# Side-chain variation in a nanobody against protein-L-isoaspartate O-methyltransferase

The target is a bacterial protein-L-isoaspartate O-methyltransferase.

Target sequence: MSNVDFDRQRNELVETGVCRLGVRDDAVLQAMRSVPREEFVSEAMREFAYRNAPLPIGSGQTISQPLIVAYMAEALELTATDRVLEIGAGSGYAAAVVSRIAKEVFTVERHRELADAARSRLERLGYDNVHVLHADGTLGWPEHAPFDAIVVSAGAPRVPPALLQQLVIGGRLVIPVGDQQHCQKLIRVTRRGEDDFQHEQLTDVRFVPLVGEAGWESTEE

Starting nanobody, numbered sequentially along the chain: QVQLQESGGGLVQPGGSLRLSCAASGFTVRSFIMSWVRQAPGEGREWVSTIKAGSDNTYYADSVEGRFTIARDNVKNTLYLLMDSLKSDDTAVYYCARILLSVLGGPYDYWGQGTQVTVSS

Folding the sequences together gives this model.
Amino acid sequence: MSNVDFDRQRNELVETGVCRLGVRDDAVLQAMRSVPREEFVSEAMREFAYRNAPLPIGSGQTISQPLIVAYMAEALELTATDRVLEIGAGSGYAAAVVSRIAKEVFTVERHRELADAARSRLERLGYDNVHVLHADGTLGWPEHAPFDAIVVSAGAPRVPPALLQQLVIGGRLVIPVGDQQHCQKLIRVTRRGEDDFQHEQLTDVRFVPLVGEAGWESTEE
Amino acid sequence: QVQLQESGGGLVQPGGSLRLSCAASGFTVRSFIMSWVRQAPGEGREWVSTIKAGSDNTYYADSVEGRFTIARDNVKNTLYLLMDSLKSDDTAVYYCARILLSVLGGPYDYWGQGTQVTVSS
């Protein structure tokens, strides 16, 4: 498959599957047009890379629907000076997209295999401003805190307290919250002061569980 | 159980107006991104309009902007498409659709059965 075919498919997906469905931030749209999603999926899945749908990436995880990535990036209200924490690196795709807008991206992945693969992929593709940590994402990444924005790509029973404390004042956190058996609510939390957090409900969503100390218990045997 | 039921279609003359309704059950319309999509005979589906969850933010295809208005009534749990200045090119079956941001599937997770709009002199 040629890069020309993927470039055309990417631009069409951004127009028809992202922009038309309500994501209008130009920085987000340009970021989505610039990141080769086909490089973030397995060889067997490359022909499906530009469906507006999640795809499997191993360890029971998926690369998120392109619309999700764009919607959540827009909800963060990113600027070129932002330092961003992502919880749930997965394939590294969403981190790569955010890295085209923000100054630096710090992403935490609980699955070692995914973390190692994402790090290698991001380095090979030249995303030098993305840093990957294998750890419990519900604890954030305190060594690099505070962050201007935090995005969580997995559904939690509640907003993890460590993430709230790792936001700058004025910072935004976007996270799915709710029951595993039903749709979760996508929440934006804005830190307005030292102990002042404003919650805003955006839309209903469905994400995989956020596993960790301040999330769901692991069911892995 | 999620259901979407469109109504309000019909025959109208060019320049006329129609209001389409999409009654929803099994979920709250305000909590989801909702779209209108149309399909003319022998054509693929064409996006018409989208309204964001919980907000007044609305988006329109170039072909209908300025003539169509998407809205919702949270009390009746109903999505509307107000169509003004109708043209023959607007002839199609109109579907409402629910959008779910999901790691489990594509964005359109439920569709109505459609309502026919026919614009002819």

All structures and binding outcomes described here are computed, not measured.

## 1. Lysine 52 to arginine and glycine 106 to aspartate

When these swaps are introduced into the starting design, predicted binding improves, and the mutant becomes the current lead. In CDR2, Arg52 keeps lysine's salt bridge to target Glu74 and hydrogen bond to the Gly22 backbone, while also lying against target Tyr71. In CDR3, position 106 only grazes the target before and after, although neighbouring Pro107 trades target Leu21 for Leu67. Arginine's broader charged group plausibly helps, but neither swap is tested alone.

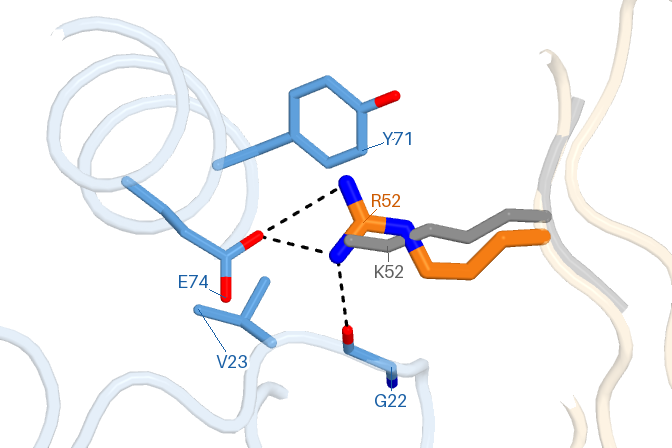
Lysine 52 to arginine beside target Gly22, Tyr71 and Glu74, with the old side chain gray, the new one orange and target residues blue. The close-ups each come from a single predicted structure, whose polar contacts are dashed; the text counts only contacts that most of the models share.

## 2. Alanine 53 to tryptophan and proline 107 to glutamate

Following these swaps, the complex is predicted to be less stable than the current lead's, and both are dropped. Trp53 retains alanine's contact with target Thr203, reaches Tyr71 and Leu202, and hydrogen-bonds to the Leu202 backbone. Glu107 still meets target Asn52 but gives up proline's packing against Gln65 and Leu67. Losing that rigid, nonpolar ring may outweigh the new contacts, though the bulky tryptophan could also carry a cost.

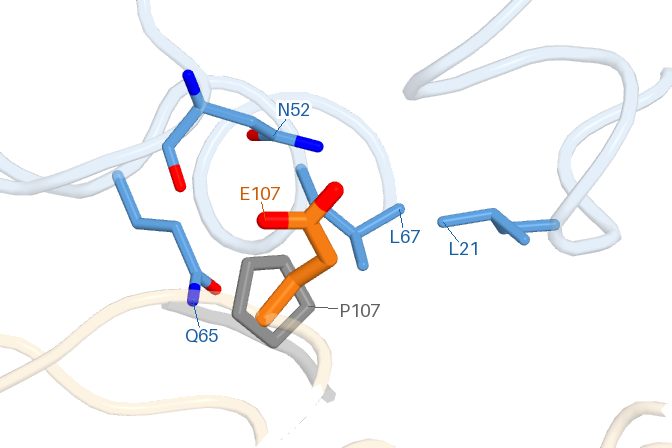
Proline 107 to glutamate, with target Leu21, Asn52, Gln65 and Leu67.

## 3. Leucine 104 to tyrosine

The computed effect of this CDR3 swap on binding is favorable, and it is carried forward. Leucine rests on target Arg206, whereas tyrosine covers both Arg206 and Val208. An aromatic ring offers a broad face to arginine, which may matter more than the Val208 contact, since that does not persist in later models.

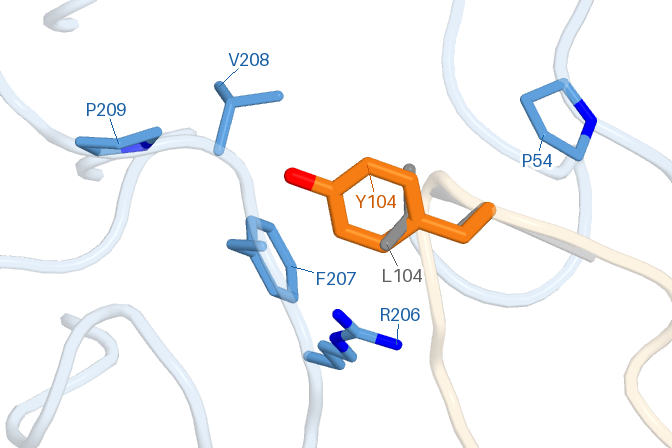
Leucine 104 to tyrosine near target Arg206, Phe207 and Val208.

## 4. Glycine 54 to phenylalanine

In the predictions, this swap appears to boost binding, and it joins the current lead. Glycine merely brushes target Leu202, while Phe54 lies across the strand residues Gln201, Leu202 and Thr203. Elsewhere, binder Tyr108 gains contact with target Leu21, and binder Leu101 loses target Thr203. The likely benefit is that the ring buries a surface glycine leaves uncovered.

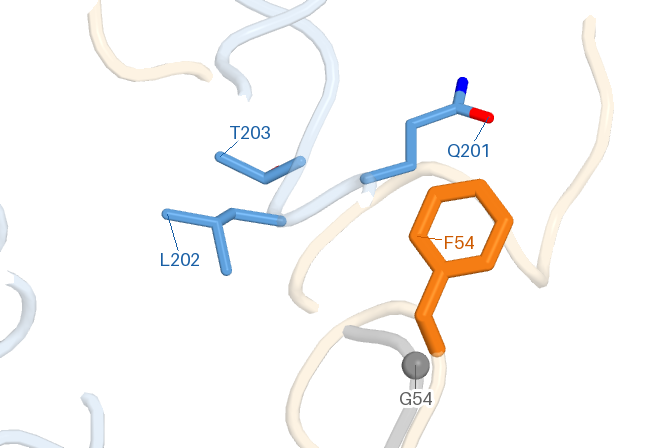
Glycine 54 to phenylalanine beside target Gln201, Leu202 and Thr203.

## 5. Serine 102 to alanine and tyrosine 104 to proline

The predicted affinity of this mutant comes out behind that of the current lead, so neither swap is kept. Ala102 preserves its backbone hydrogen bond to target Gln65 and adds packing against Ile68, Arg206 and Phe207. Pro104, however, loses contact with target Arg206, and the backbones of binder Leu100 and Gly105 no longer bond to Gln65. Proline may distort CDR3 as well as removing the aromatic face, but its share of the decline is not isolated.

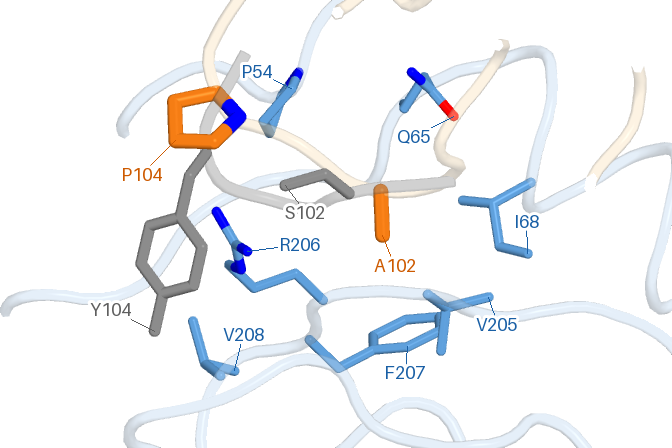
Serine 102 to alanine and tyrosine 104 to proline, with target Gln65, Ile68, Arg206 and Phe207.

## 6. Phenylalanine 54 to tyrosine

Modelled binding with this swap holds about level, and the current lead keeps Phe54. Tyrosine covers the same target strand and adds a hydrogen bond to Gln201, while binder Ser31 gains one to target Asp204. Such bonds may do little more than replace bonds to water, leaving the shared ring as the useful feature.

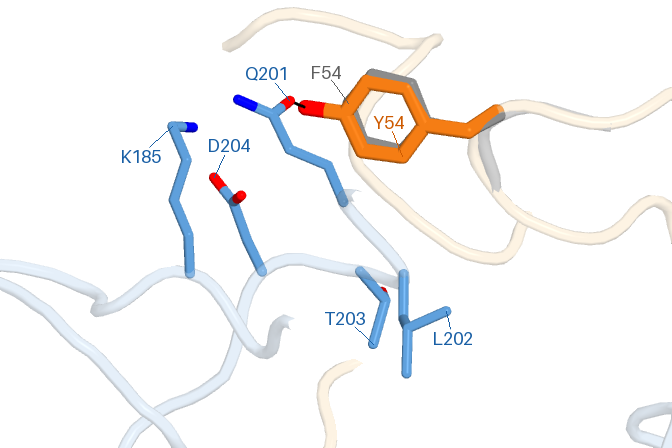
Phenylalanine 54 to tyrosine along target Gln201 to Asp204.

## 7. Arginine 52 to methionine

When methionine is introduced here, predicted binding declines, so Arg52 stays. Met52 still touches target Gly22 and Tyr71, but it forms neither arginine's hydrogen bonds to them nor the salt bridge to Glu74. Framework Trp47 of the binder also loses its bond to the target Arg20 backbone. Packing alone seems insufficient beside this acidic part of the target.

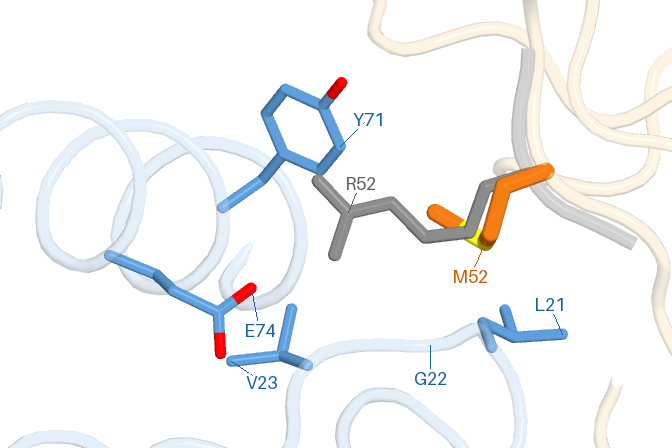
Arginine 52 to methionine among target Gly22, Tyr71 and Glu74.

## 8. Alanine 53 to proline

Following this swap, the modelled complex is about equally stable, and Ala53 is retained. Both residues sit against target Thr203, although binder Phe54 loses its own Thr203 contact in the mutant. Either compact side chain apparently serves here.

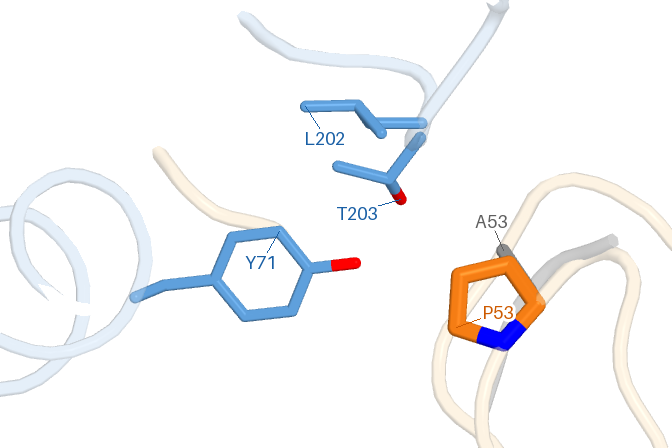
Alanine 53 to proline near target Tyr71, Leu202 and Thr203.

## 9. Phenylalanine 54 to valine and isoleucine 99 to tryptophan

The predicted effect of this pair is strongly detrimental, and it is discarded. Val54 reaches only target Gln201, releasing Leu202 and Thr203. Trp99 keeps target Leu21 and adds Leu67, but binder Thr50 leaves Leu21, and the hydrogen bonds of several other binder residues rearrange. Reduced strand coverage and crowding around Leu21 could both contribute.

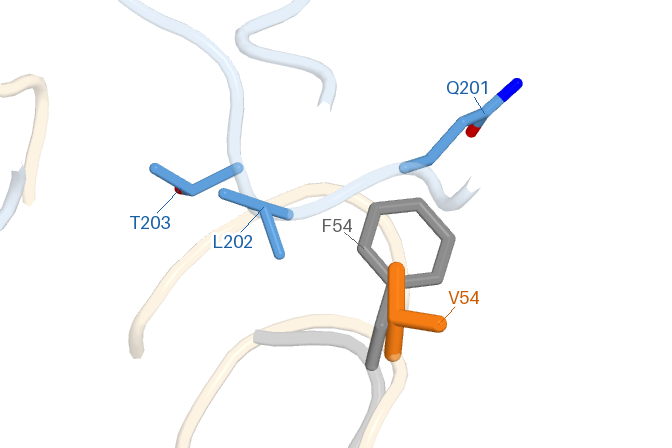
Phenylalanine 54 to valine beside target Gln201, Leu202 and Thr203.

## 10. Tyrosine 108 to tryptophan

By computation, this swap appears roughly neutral for binding, and the current lead keeps Tyr108. Either aromatic residue leans on target Leu21, and the larger ring system finds no additional partner.

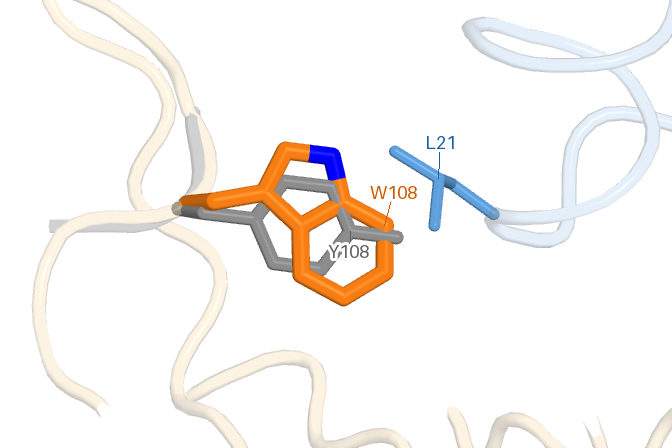
Tyrosine 108 to tryptophan next to target Leu21.

## 11. Phenylalanine 32 to threonine and glycine 105 to serine

Set against the current lead, this mutant comes out ahead in predicted affinity, and both swaps are adopted. Thr32 in CDR1 contacts target Asp204 as phenylalanine does, and Ser105 keeps glycine's backbone hydrogen bond to target Gln65. The differences lie nearby: binder Ser31 gains a hydrogen bond to Asp204 and binder Leu100 packs against it, while Ser31 and Phe54 release target Thr203. A better fit around Asp204 is possible, but these exchanges do not clearly explain the gain or assign it to either swap.

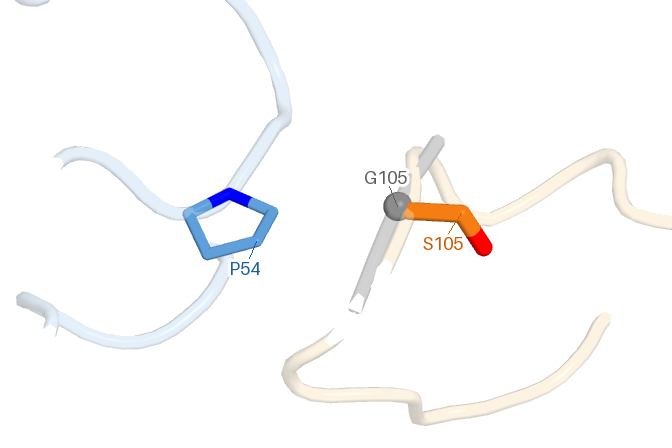
Glycine 105 to serine, with target Pro54.

## 12. Isoleucine 99 to leucine

Binding with leucine here is predicted to worsen, so Ile99 remains. Leu99 keeps target Leu21 and adds Leu67, yet hydrogen bonds disappear between binder Thr50 and target Arg20, and between binder Leu100 and target Gln65. Because the two side chains are isomers, shape is the likely cause: moving the branch point may displace neighbouring residues.

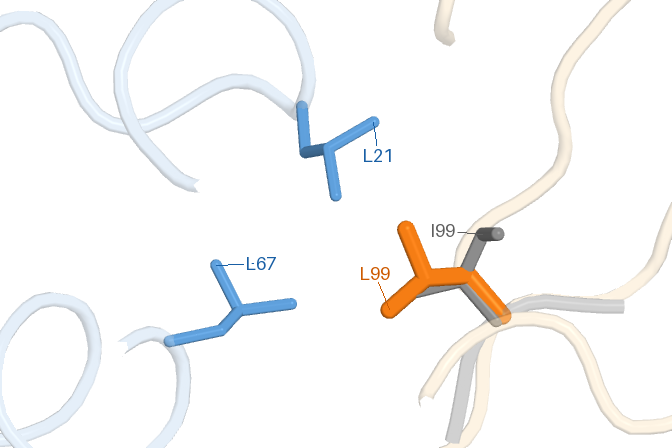
Isoleucine 99 to leucine, with target Leu21 and Leu67.

## 13. Arginine 52 to leucine and isoleucine 99 to glutamine

When these swaps enter the current lead, computed binding declines sharply, and neither is retained. Leu52 scarcely reaches the target, forfeiting the Glu74 salt bridge and the hydrogen bonds to Gly22 and Tyr71. Gln99 still meets target Leu21 but brings a polar amide to a nonpolar partner. Binder Thr50 also loses Leu21, and binder Leu100 its bond to target Gln65. Both positions are sensitive to single swaps, so each may contribute.

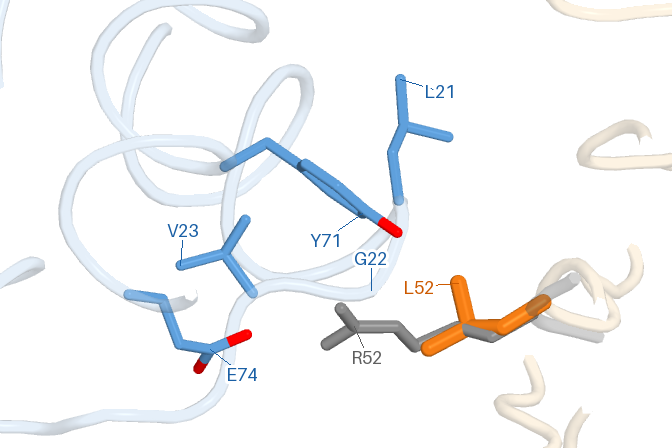
Arginine 52 to leucine near target Leu21, Gly22, Tyr71 and Glu74.

## 14. Serine 102 to tyrosine and tyrosine 108 to threonine

Following these swaps, the complex is predicted to be far less stable, and the current lead stands. Tyr102 gains packing against target Pro54, Ser64, Arg206 and Phe207, plus a hydrogen bond to Thr62. However, binder Leu101 loses its backbone pairing with target Arg206, binder Thr32 and Leu100 leave target Asp204, and Thr108 no longer reaches target Leu21. The large ring may lever CDR3 off the target strand, although the loss at position 108 could matter too.

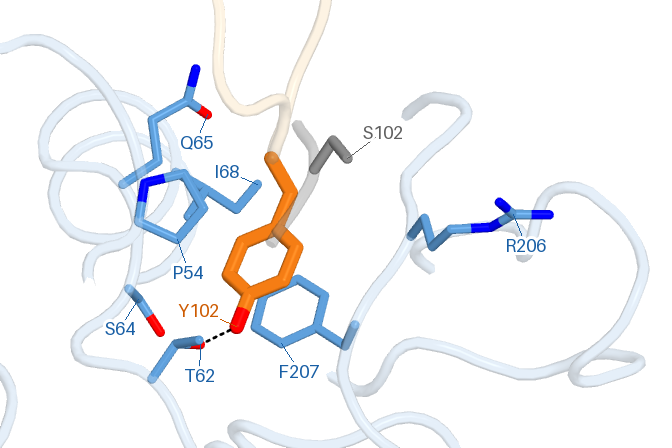
Serine 102 to tyrosine among target Pro54, Thr62, Ser64, Arg206 and Phe207.

## 15. Leucine 101 to aspartate and serine 102 to aspartate

The effect of this pair on predicted binding is severely detrimental, and it is rejected. In the current lead, Leu101 nestles among target Leu67, Ile68, Tyr71 and Val205, and the Ser102 backbone bonds to target Gln65. The mutant cannot be placed reliably, so its contacts are unknown. Burying negative charge in this hydrophobic patch is probably costly.

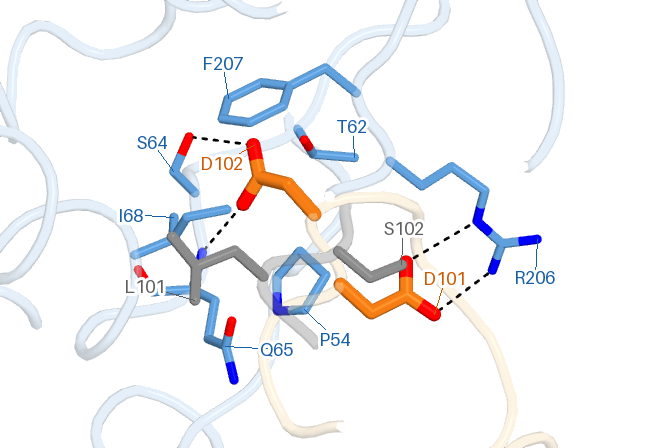
Leucine 101 and serine 102 each to aspartate, with target Gln65, Ile68, Arg206 and Phe207.

## The best design and what the target favors

Mutant 11 is the best design, with a confidently modelled interface and far better predicted binding than the start. It carries Thr32, Arg52, Phe54, Tyr104, Ser105 and Asp106.

Final sequence: QVQLQESGGGLVQPGGSLRLSCAASGFTVRSTIMSWVRQAPGEGREWVSTIRAFSDNTYYADSVEGRFTIARDNVKNTLYLLMDSLKSDDTAVYYCARILLSVYSDPYDYWGQGTQVTVSS

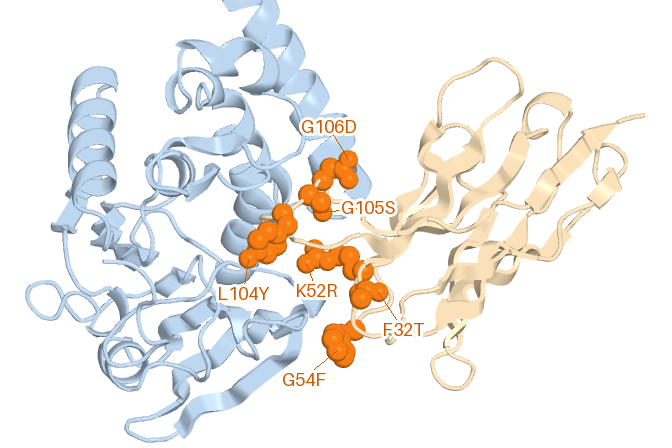
The final complex, with the target pale blue, the binder pale orange and side chains that differ from the start as orange spheres.

The predictions favor a CDR3 whose backbone pairs with target Arg206 through Leu101 and Val103 and hydrogen-bonds to target Gln65. Its preferred side chains are isoleucine at 99 against target Leu21, hydrophobic leucine at 101 and an aromatic ring at 104 over Arg206. Paired swaps suggest, less firmly, keeping a small residue at 102, proline at 107 and an aromatic residue at 108.

In CDR2, they favor a long, positively charged hydrogen-bond donor at 52 for target Gly22, Tyr71 and Glu74, and an aromatic ring at 54 over target Gln201 and Leu202. A compact residue suffices at 53, while Ser31 and Thr32 of CDR1 engage target Asp204.

They disfavor removing the charge at 52 and, on paired evidence, shrinking 54, placing proline at 104 or making 101 and 102 acidic. Mutants that gain side-chain contacts while losing CDR3 backbone hydrogen bonds are consistently predicted to bind less well.